# Substitutions in a minibinder against a GrpB family protein

One lysine stands out at the site examined on the target, a GrpB family protein: it is a charged residue in a helical stretch rich in leucine, isoleucine and alanine. Other helices, strands and loops complete the site.

Target sequence: MALTSKITPYDPTWPARFLTDKPLIASAFDAELIAIHHVGSTSVPGLAAKPELDVLIEVHAHRNTSTRDEVLMALGYVRGSDLSEGHHFYRRNVDGIRTHKLHVCTRDHLTITQMLGFRDLLRRDASIRQQYETLKLQLESSNTGGMAEYLEKKAPFIIAALLHAGMGSCRDKAKIRTFVL

Starting minibinder, 65 residues: MSLRERVLRRGADLLPYRTPADREDPDAFYARHADYFRSPAERHDERANRQARQYFVTLMVLLRE

The predicted pose of the binder on its target:
């Protein structure tokens, strides 16, 4: 298993690294490619994160996957197990440390809406973003013997955010803040 | 309670029992527990089955952050 990174302060070079990676990743696709998005915590300015770039790739359909896998492998992206039907997964490690995760989803896959919605929520709401950062840092510094308490705190936050994602109602935002406080 | 909310909350109930291998393969983890997430009627609804699996996997992906 590849070693995981530690959470670091936000690195303003992360968006530029994504933009450098994007055309290279795009070269593995043809007419089926719809979009390539920077997602996950590294896509949120000002948010401390593990320096592991998450990339979400929307496709009309999974086509020519053997050729796609070969091109992505040449760029350092190794195909893992599919995360669900229509959701293909690749990872890239450098010196045994995870640096990138690619999520290739067909356009109707709900993961697309949920990952973009979570990203967009964290981008637009500084209070929720700060709460998530504080929670992640607190949980990373905690003893692993508190795993149940860790999951009991992080999971409710993520669930509330996912249920809010794609909505925008002030009432929904208030529910998230109340839930996590 | 919507299917989305039920699946996310029931997924969280199982997190203390998640192995390192389960963290790397959420699809297999979901498959072992699928009946916990779905009502009998939902087991026969292909769309509901796909959506439940997708909600659960997204939760697992985001928990890695």
């Amino acid at each position: 298993m590849a070693l995981t990174s530690k959470i670091t302060p936000y690195d303003p070079t992360w968006p530029a690294r994504f933009l450098t990676d994007k055309p290279l990743i795009a070269s593995a696709f043809d007419a089926e490619l719809i979009a390539i998005h920077h997602v996950g915590s590294t896509s949120v300015p000002g948010l401390a994160a593990k320096p592991e770039l998450d990339v979400l790739i929307e496709v009309h359909a999974h086509r020519n996957t053997s050729t796609r896998d070969e091109v992505l492998m040449a760029l350092g992206y190794v195909r893992g197990s599919d995360l669900s039907e229509g959701h293909h997964f690749y990872r890239r490690n450098v010196d045994g440390i995870r640096t990138h995760k690619l999520h290739v989803c067909t356009r109707d896959h709900l993961t697309i809406t949920q990952m973009l919605g979570f990203r967009d929520l964290l981008r637009r709401d500084a209070s929720i973003r700060q709460q998530y950062e504080t929670l992640k840092l607190q949980l990373e510094s905690s003893n692993t013997g508190g795993m149940a308490e860790y999951l009991e705190k992080k999971a409710p936050f993520i669930i509330a955010a996912l249920l809010h994602a794609g909505m925008g109602s002030c009432r929904d935002k208030a529910k998230i803040r109340t839930f996590v406080l | 309670m919507s299917l989305r909310e039920r699946v996310l909350r029931r997924g969280a109930d199982l997190l203390p029992y998640r192995t390192p291998a389960d963290r790397e393969d959420p699809d297999a983890f979901y498959a072992r527990h699928a009946d916990y997430f779905r009502s009998p009627a939902e087991r026969h609804d292909e769309r509901a089955n796909r959506q439940a699996r997708q909600y659960f996997v997204t939760l697992m992906v985001l928990l890695r952050e």

All structures and all effects of substitutions were inferred by computation, not measured. The starting design could not be placed on the target with confidence. Each mutant was made from the running best and compared with it.

## 1. R9M+Q51M+Q54F

R9M+Q51M+Q54F was predicted to weaken the interface. It replaced three polar binder residues, one in helix 1 and two in helix 4, with hydrophobic ones. Neither design had a reliable placement, so contacts could not explain the decline. The starting design was retained.

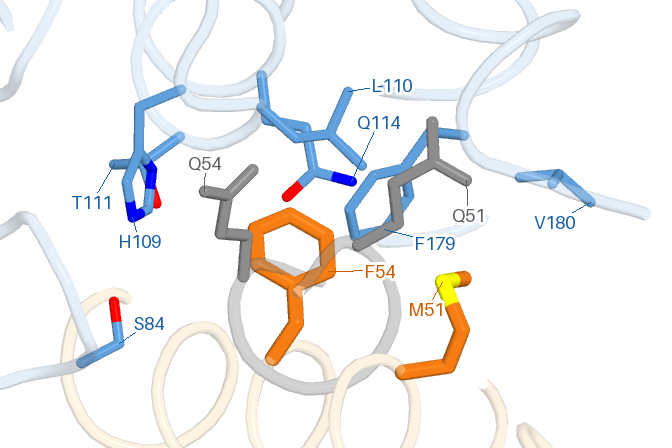
Q54F and Q51M near target H109, L110, T111 and Q114, with old side chains gray, new ones orange and target residues blue. Throughout, dashed lines are the polar contacts of just the one model drawn; only those that persist from model to model count as bonds in the text.

## 2. R23F

R23F made the design bind far better in the prediction, and it became the running best. The binder now had a defined position, with F23 in helix 2 resting against target L151. Exchanging a flexible, charged side chain for an aromatic ring probably supplied a hydrophobic anchor.

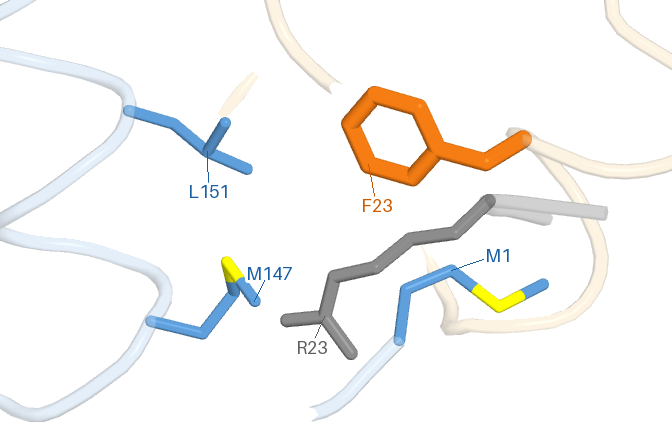
R23F beside target M1, M147 and L151.

## 3. R18M+D27G+L59F

R18M+D27G+L59F behaved as an improved binder in the computation, and all three substitutions were carried forward. In helix 4, L59 had touched only target I158, whereas F59 spanned A155, I158, I159 and L162. Loop residue 18 lost its contact with target A148. In helix 3, residue 27 gave up a backbone hydrogen bond to target L83 and packing against S84.

Elsewhere, binder F23 extended to target M147 and A148, and binder E24 formed a salt bridge with target R98. Binder Q51, Q54 and Y55 lost contacts with target L110 and Q114. Broader hydrophobic coverage by F59 was a plausible contributor, but no mutant isolated it.

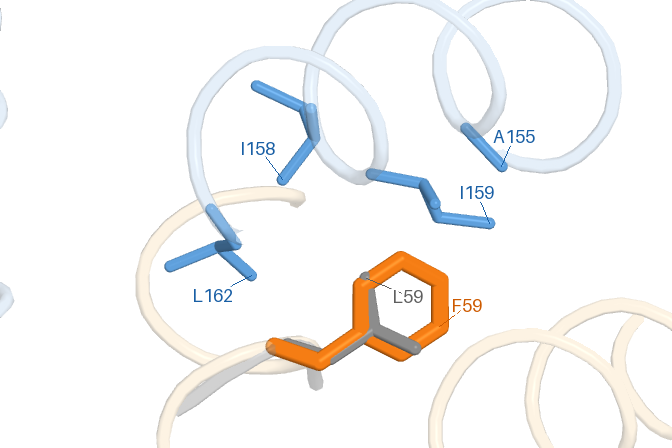
L59F beside target A155, I158, I159 and L162.

## 4. R4L+F23L+F59S

With R4L+F23L+F59S, the modelled association deteriorated sharply. In helix 1, L4 still touched target L163 but lacked the arginine's hydrogen bond to the L162 backbone. Binder L23 reached only target L151, and the small, polar S59 merely grazed target I158 and L162. Shrinking both aromatic residues probably cost much hydrophobic burial, although the three effects could not be separated.

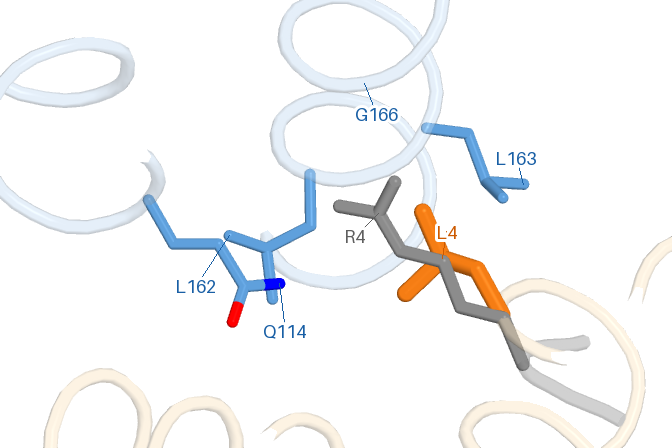
R4L near target Q114, L162, L163 and G166.

## 5. L8F+F23W+L63R

L8F+F23W+L63R was predicted to weaken the interface greatly, leaving no dependable placement. All three original residues had occupied hydrophobic surfaces: L8 on target I159, L162 and L163, F23 on target M147, A148 and L151, and L63 on target L151, K154, A155 and I158. Arginine at 63 in helix 4 may have put a positive charge beside target K154, and tryptophan may have been too large at 23.

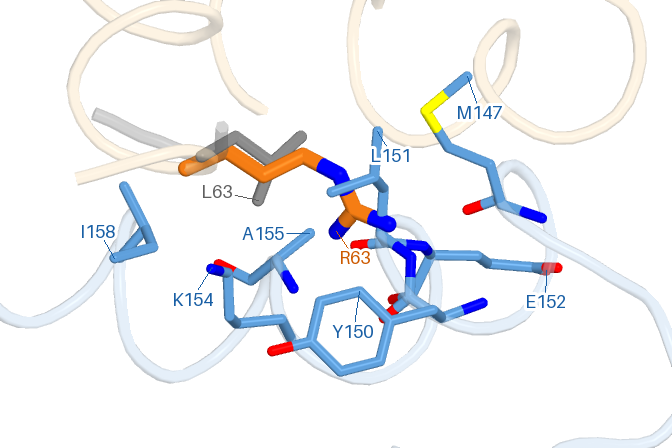
L63R laid onto the earlier design's pose, near target L151, K154, A155 and I158.

## 6. V61I

V61I made little difference to predicted binding and was not kept. Both side chains at this helix 4 position lay against target H103 and M115. The extra carbon appeared to fit without finding a new partner, while a few contacts were exchanged elsewhere.

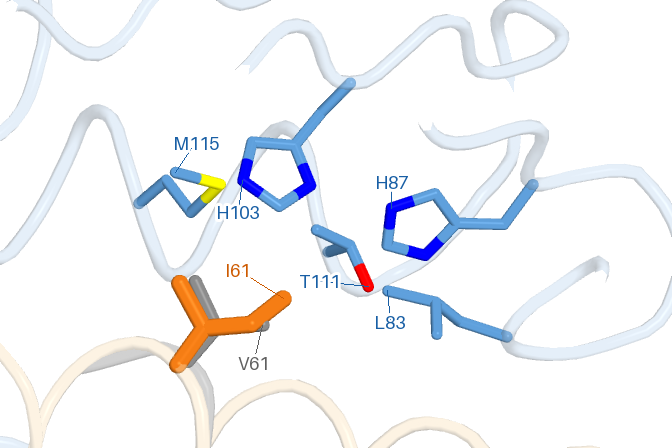
V61I near target H87, H103, T111 and M115.

## 7. L8F

L8F behaved, in the computation, about like the running best and was not carried forward. The ring in helix 1 met the same target residues as leucine (I159, L162 and L163), and binder R9 gained a contact with target I159. This tolerance suggested that the large loss in mutant 5 arose from F23W, L63R or the combination, rather than from L8F alone.

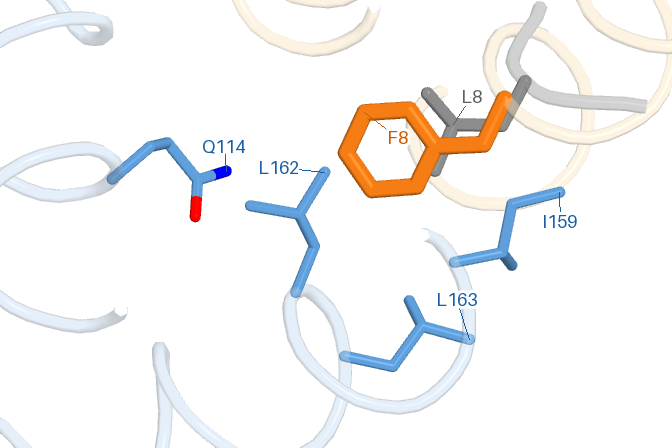
L8F beside target I159, L162 and L163.

## 8. F59Y

With F59Y, the predicted association deteriorated greatly. Y59 retained target I158, I159 and L162 but lost A155. Binder F23 also lost target M147 and A148, and binder R4 lost its hydrogen bond to target L162. Tyrosine adds only a hydroxyl, so this nonpolar patch probably accommodated the polar group poorly, shifting the binder.

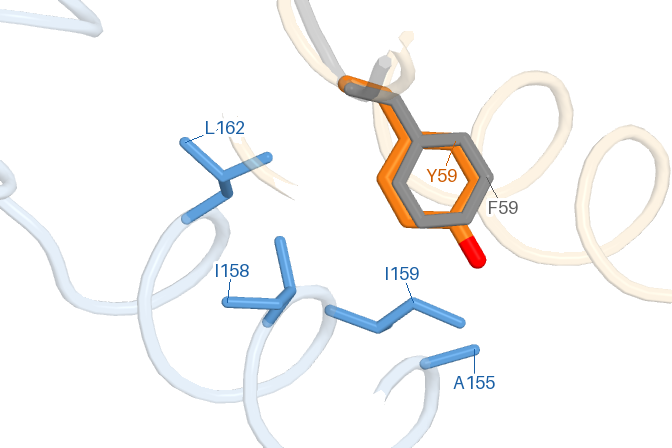
F59Y beside target A155, I158, I159 and L162.

## 9. L15F

L15F was predicted to weaken the interface. In helix 1, F15 kept the leucine's contact with target E152 and added L151. However, three polar links disappeared, from binder R4, E24 and D25 to target L162, R98 and S81, respectively. The larger ring may have gained local packing by displacing other parts of the binder.

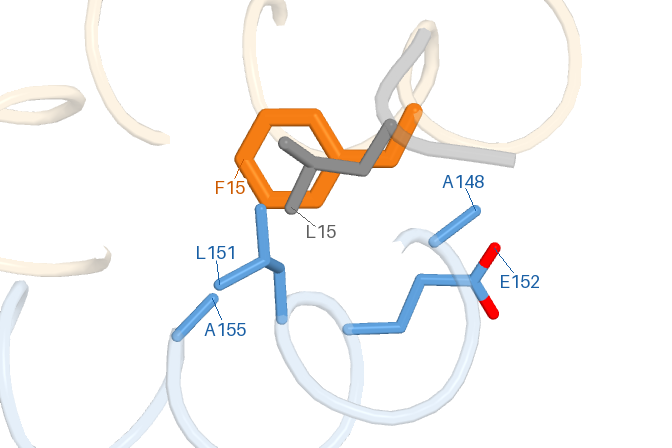
L15F near target A148, L151, E152 and A155.

## 10. E24F

E24F made the design bind worse in the prediction. E24 in helix 2 had formed salt bridges with target R91 and R98, whereas F24 preserved only the packing against target M1. Nearby, binder D25 and P26 lost their contacts with target S81 and L83. The two arginines appeared to favor an acidic partner over a neutral ring.

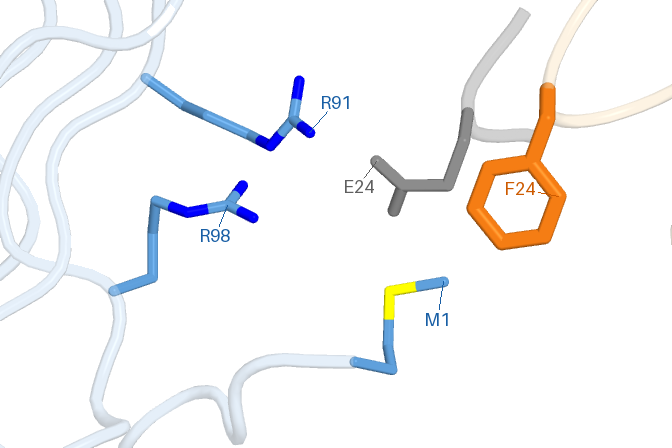
E24F near target M1, R91 and R98.

## 11. R53Y

R53Y behaved as a compromised binder in the computation. From helix 4, R53 had hydrogen-bonded to the backbone of target D82 and L83 while lying against S84. Y53 kept only the packing, and the polar links from binder R4, E24 and D25 lost in mutant 9 vanished again. Arginine's reach and multiple hydrogen bond donors probably suited this target loop better.

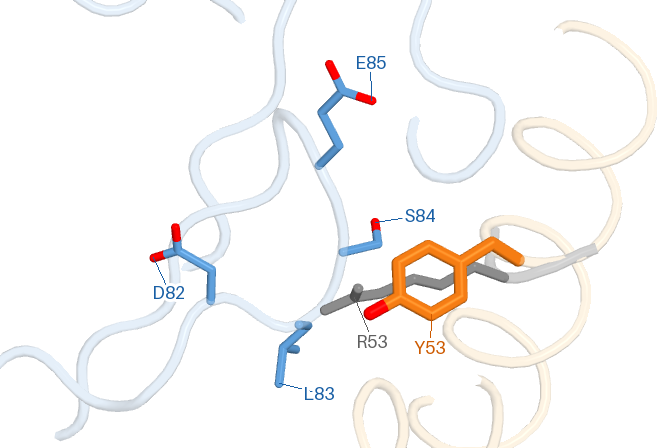
R53Y beside target D82, L83, S84 and E85.

## 12. R53I+L62Y+E65K

With R53I+L62Y+E65K, the modelled association deteriorated. I53 lost the hydrogen bonds to the target loop and scarcely reached S84. In helix 4, Y62 kept target M115, F118 and L162, adding I158 and a backbone hydrogen bond to K154.

At the binder's C terminus, E65 had sat near the similarly charged target D54. K65 formed a salt bridge with that aspartate but approached target K101, trading one likely repulsion for another. The loss of R53 probably contributed, as mutant 11 suggested, but the individual effects remained unresolved.

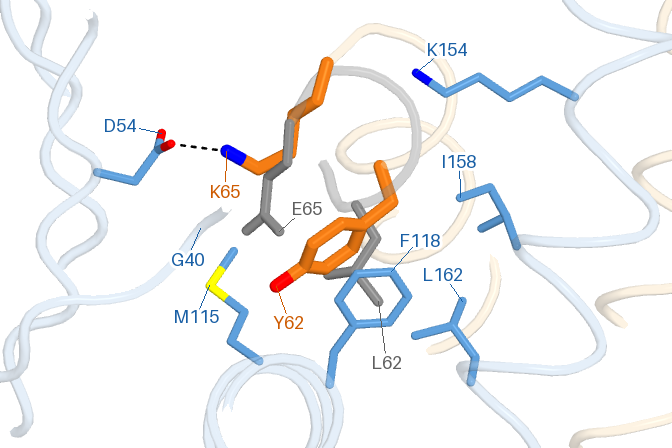
L62Y and E65K near target D54, M115, F118, K154 and L162.

## 13. E65Q

E65Q was predicted to strengthen the interface and became the running best. Q65 stayed against target G40 and now also packed against target D54. Its backbone hydrogen bonds moved from target Y132 and K154 to S41. The neutral amide probably relieved repulsion from the aspartate without introducing lysine's conflict with target K101.

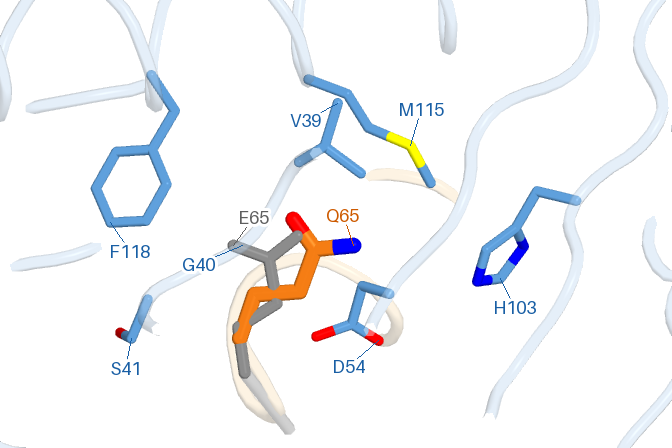
E65Q near target V39, G40, S41 and D54.

## 14. P26I

P26I made predicted binding worse than that of the new running best. Both residues in helix 3 contacted target L83. Binder E24 gained a backbone hydrogen bond to target R91, while binder E5 lost target L163. These small changes did not explain the decline, although proline's rigidity may have helped shape the local backbone.

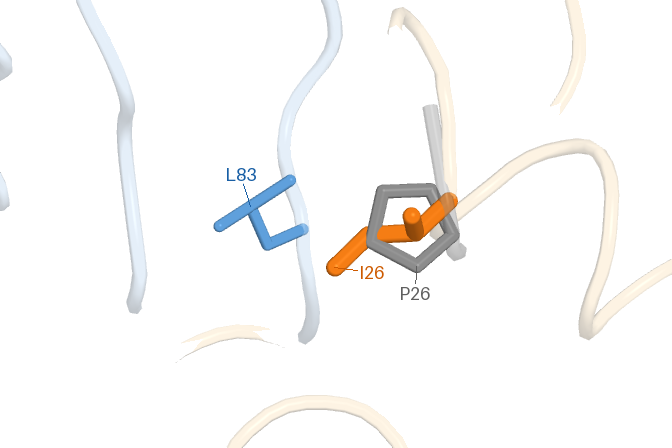
P26I beside target L83.

## 15. D25Q

D25Q behaved as a poorer binder in the computation. Loop residue D25 had hydrogen-bonded to target S81, whereas Q25 only rested against it. Salt bridges from binder E24 and R50 to target R98 and E85 were lost, as was the contact of binder F23 with target M147. The shorter aspartate may have held this loop in a position that supported its neighbors.

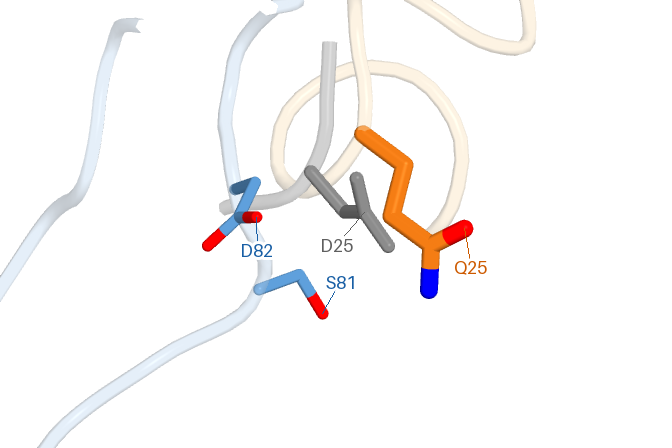
D25Q beside target S81 and D82.

## The final design and the target's preferences

The best design overall was mutant 13, which carried R18M+R23F+D27G+L59F+E65Q. It had a confidently modelled interface and was predicted to bind far better than the start.

Final sequence: MSLRERVLRRGADLLPYMTPADFEDPGAFYARHADYFRSPAERHDERANRQARQYFVTFMVLLRQ

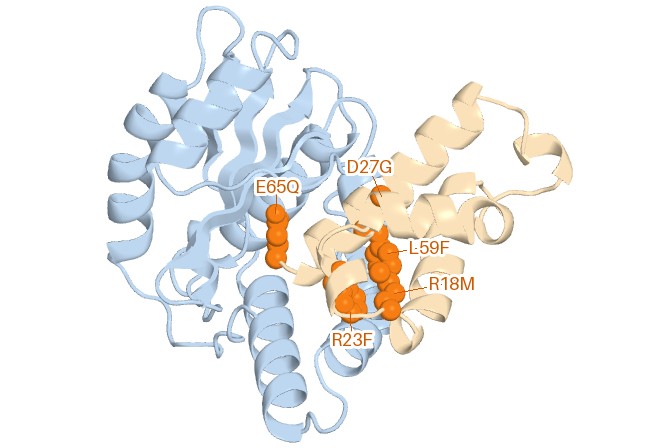
The whole final complex, with the target pale blue, the binder pale orange and side chains that differ from the start as orange spheres.

The predictions favored two phenylalanines on the target's hydrophobic helical surface: binder F23 against target M147, A148 and L151, and binder F59 against target A155, I158, I159 and L162. Binder L8, V61, L62 and L63 extended the nonpolar packing. Larger residues tried at 8 and 61 were tolerated without benefit.

Around this core, the predictions favored glutamate at binder position 24 for target R91 and R98, aspartate at 25 for target S81, proline at 26, and arginine at 53 for the backbone of target L83. Neutral glutamine suited position 65, beside target D54.

They argued most strongly against a hydroxyl at binder position 59, and against the combinations that shrank both phenylalanines or paired tryptophan at 23 with arginine at 63. Aromatic residues at binder positions 15, 24 and 53 were also disfavored, each coming with the loss of polar contacts.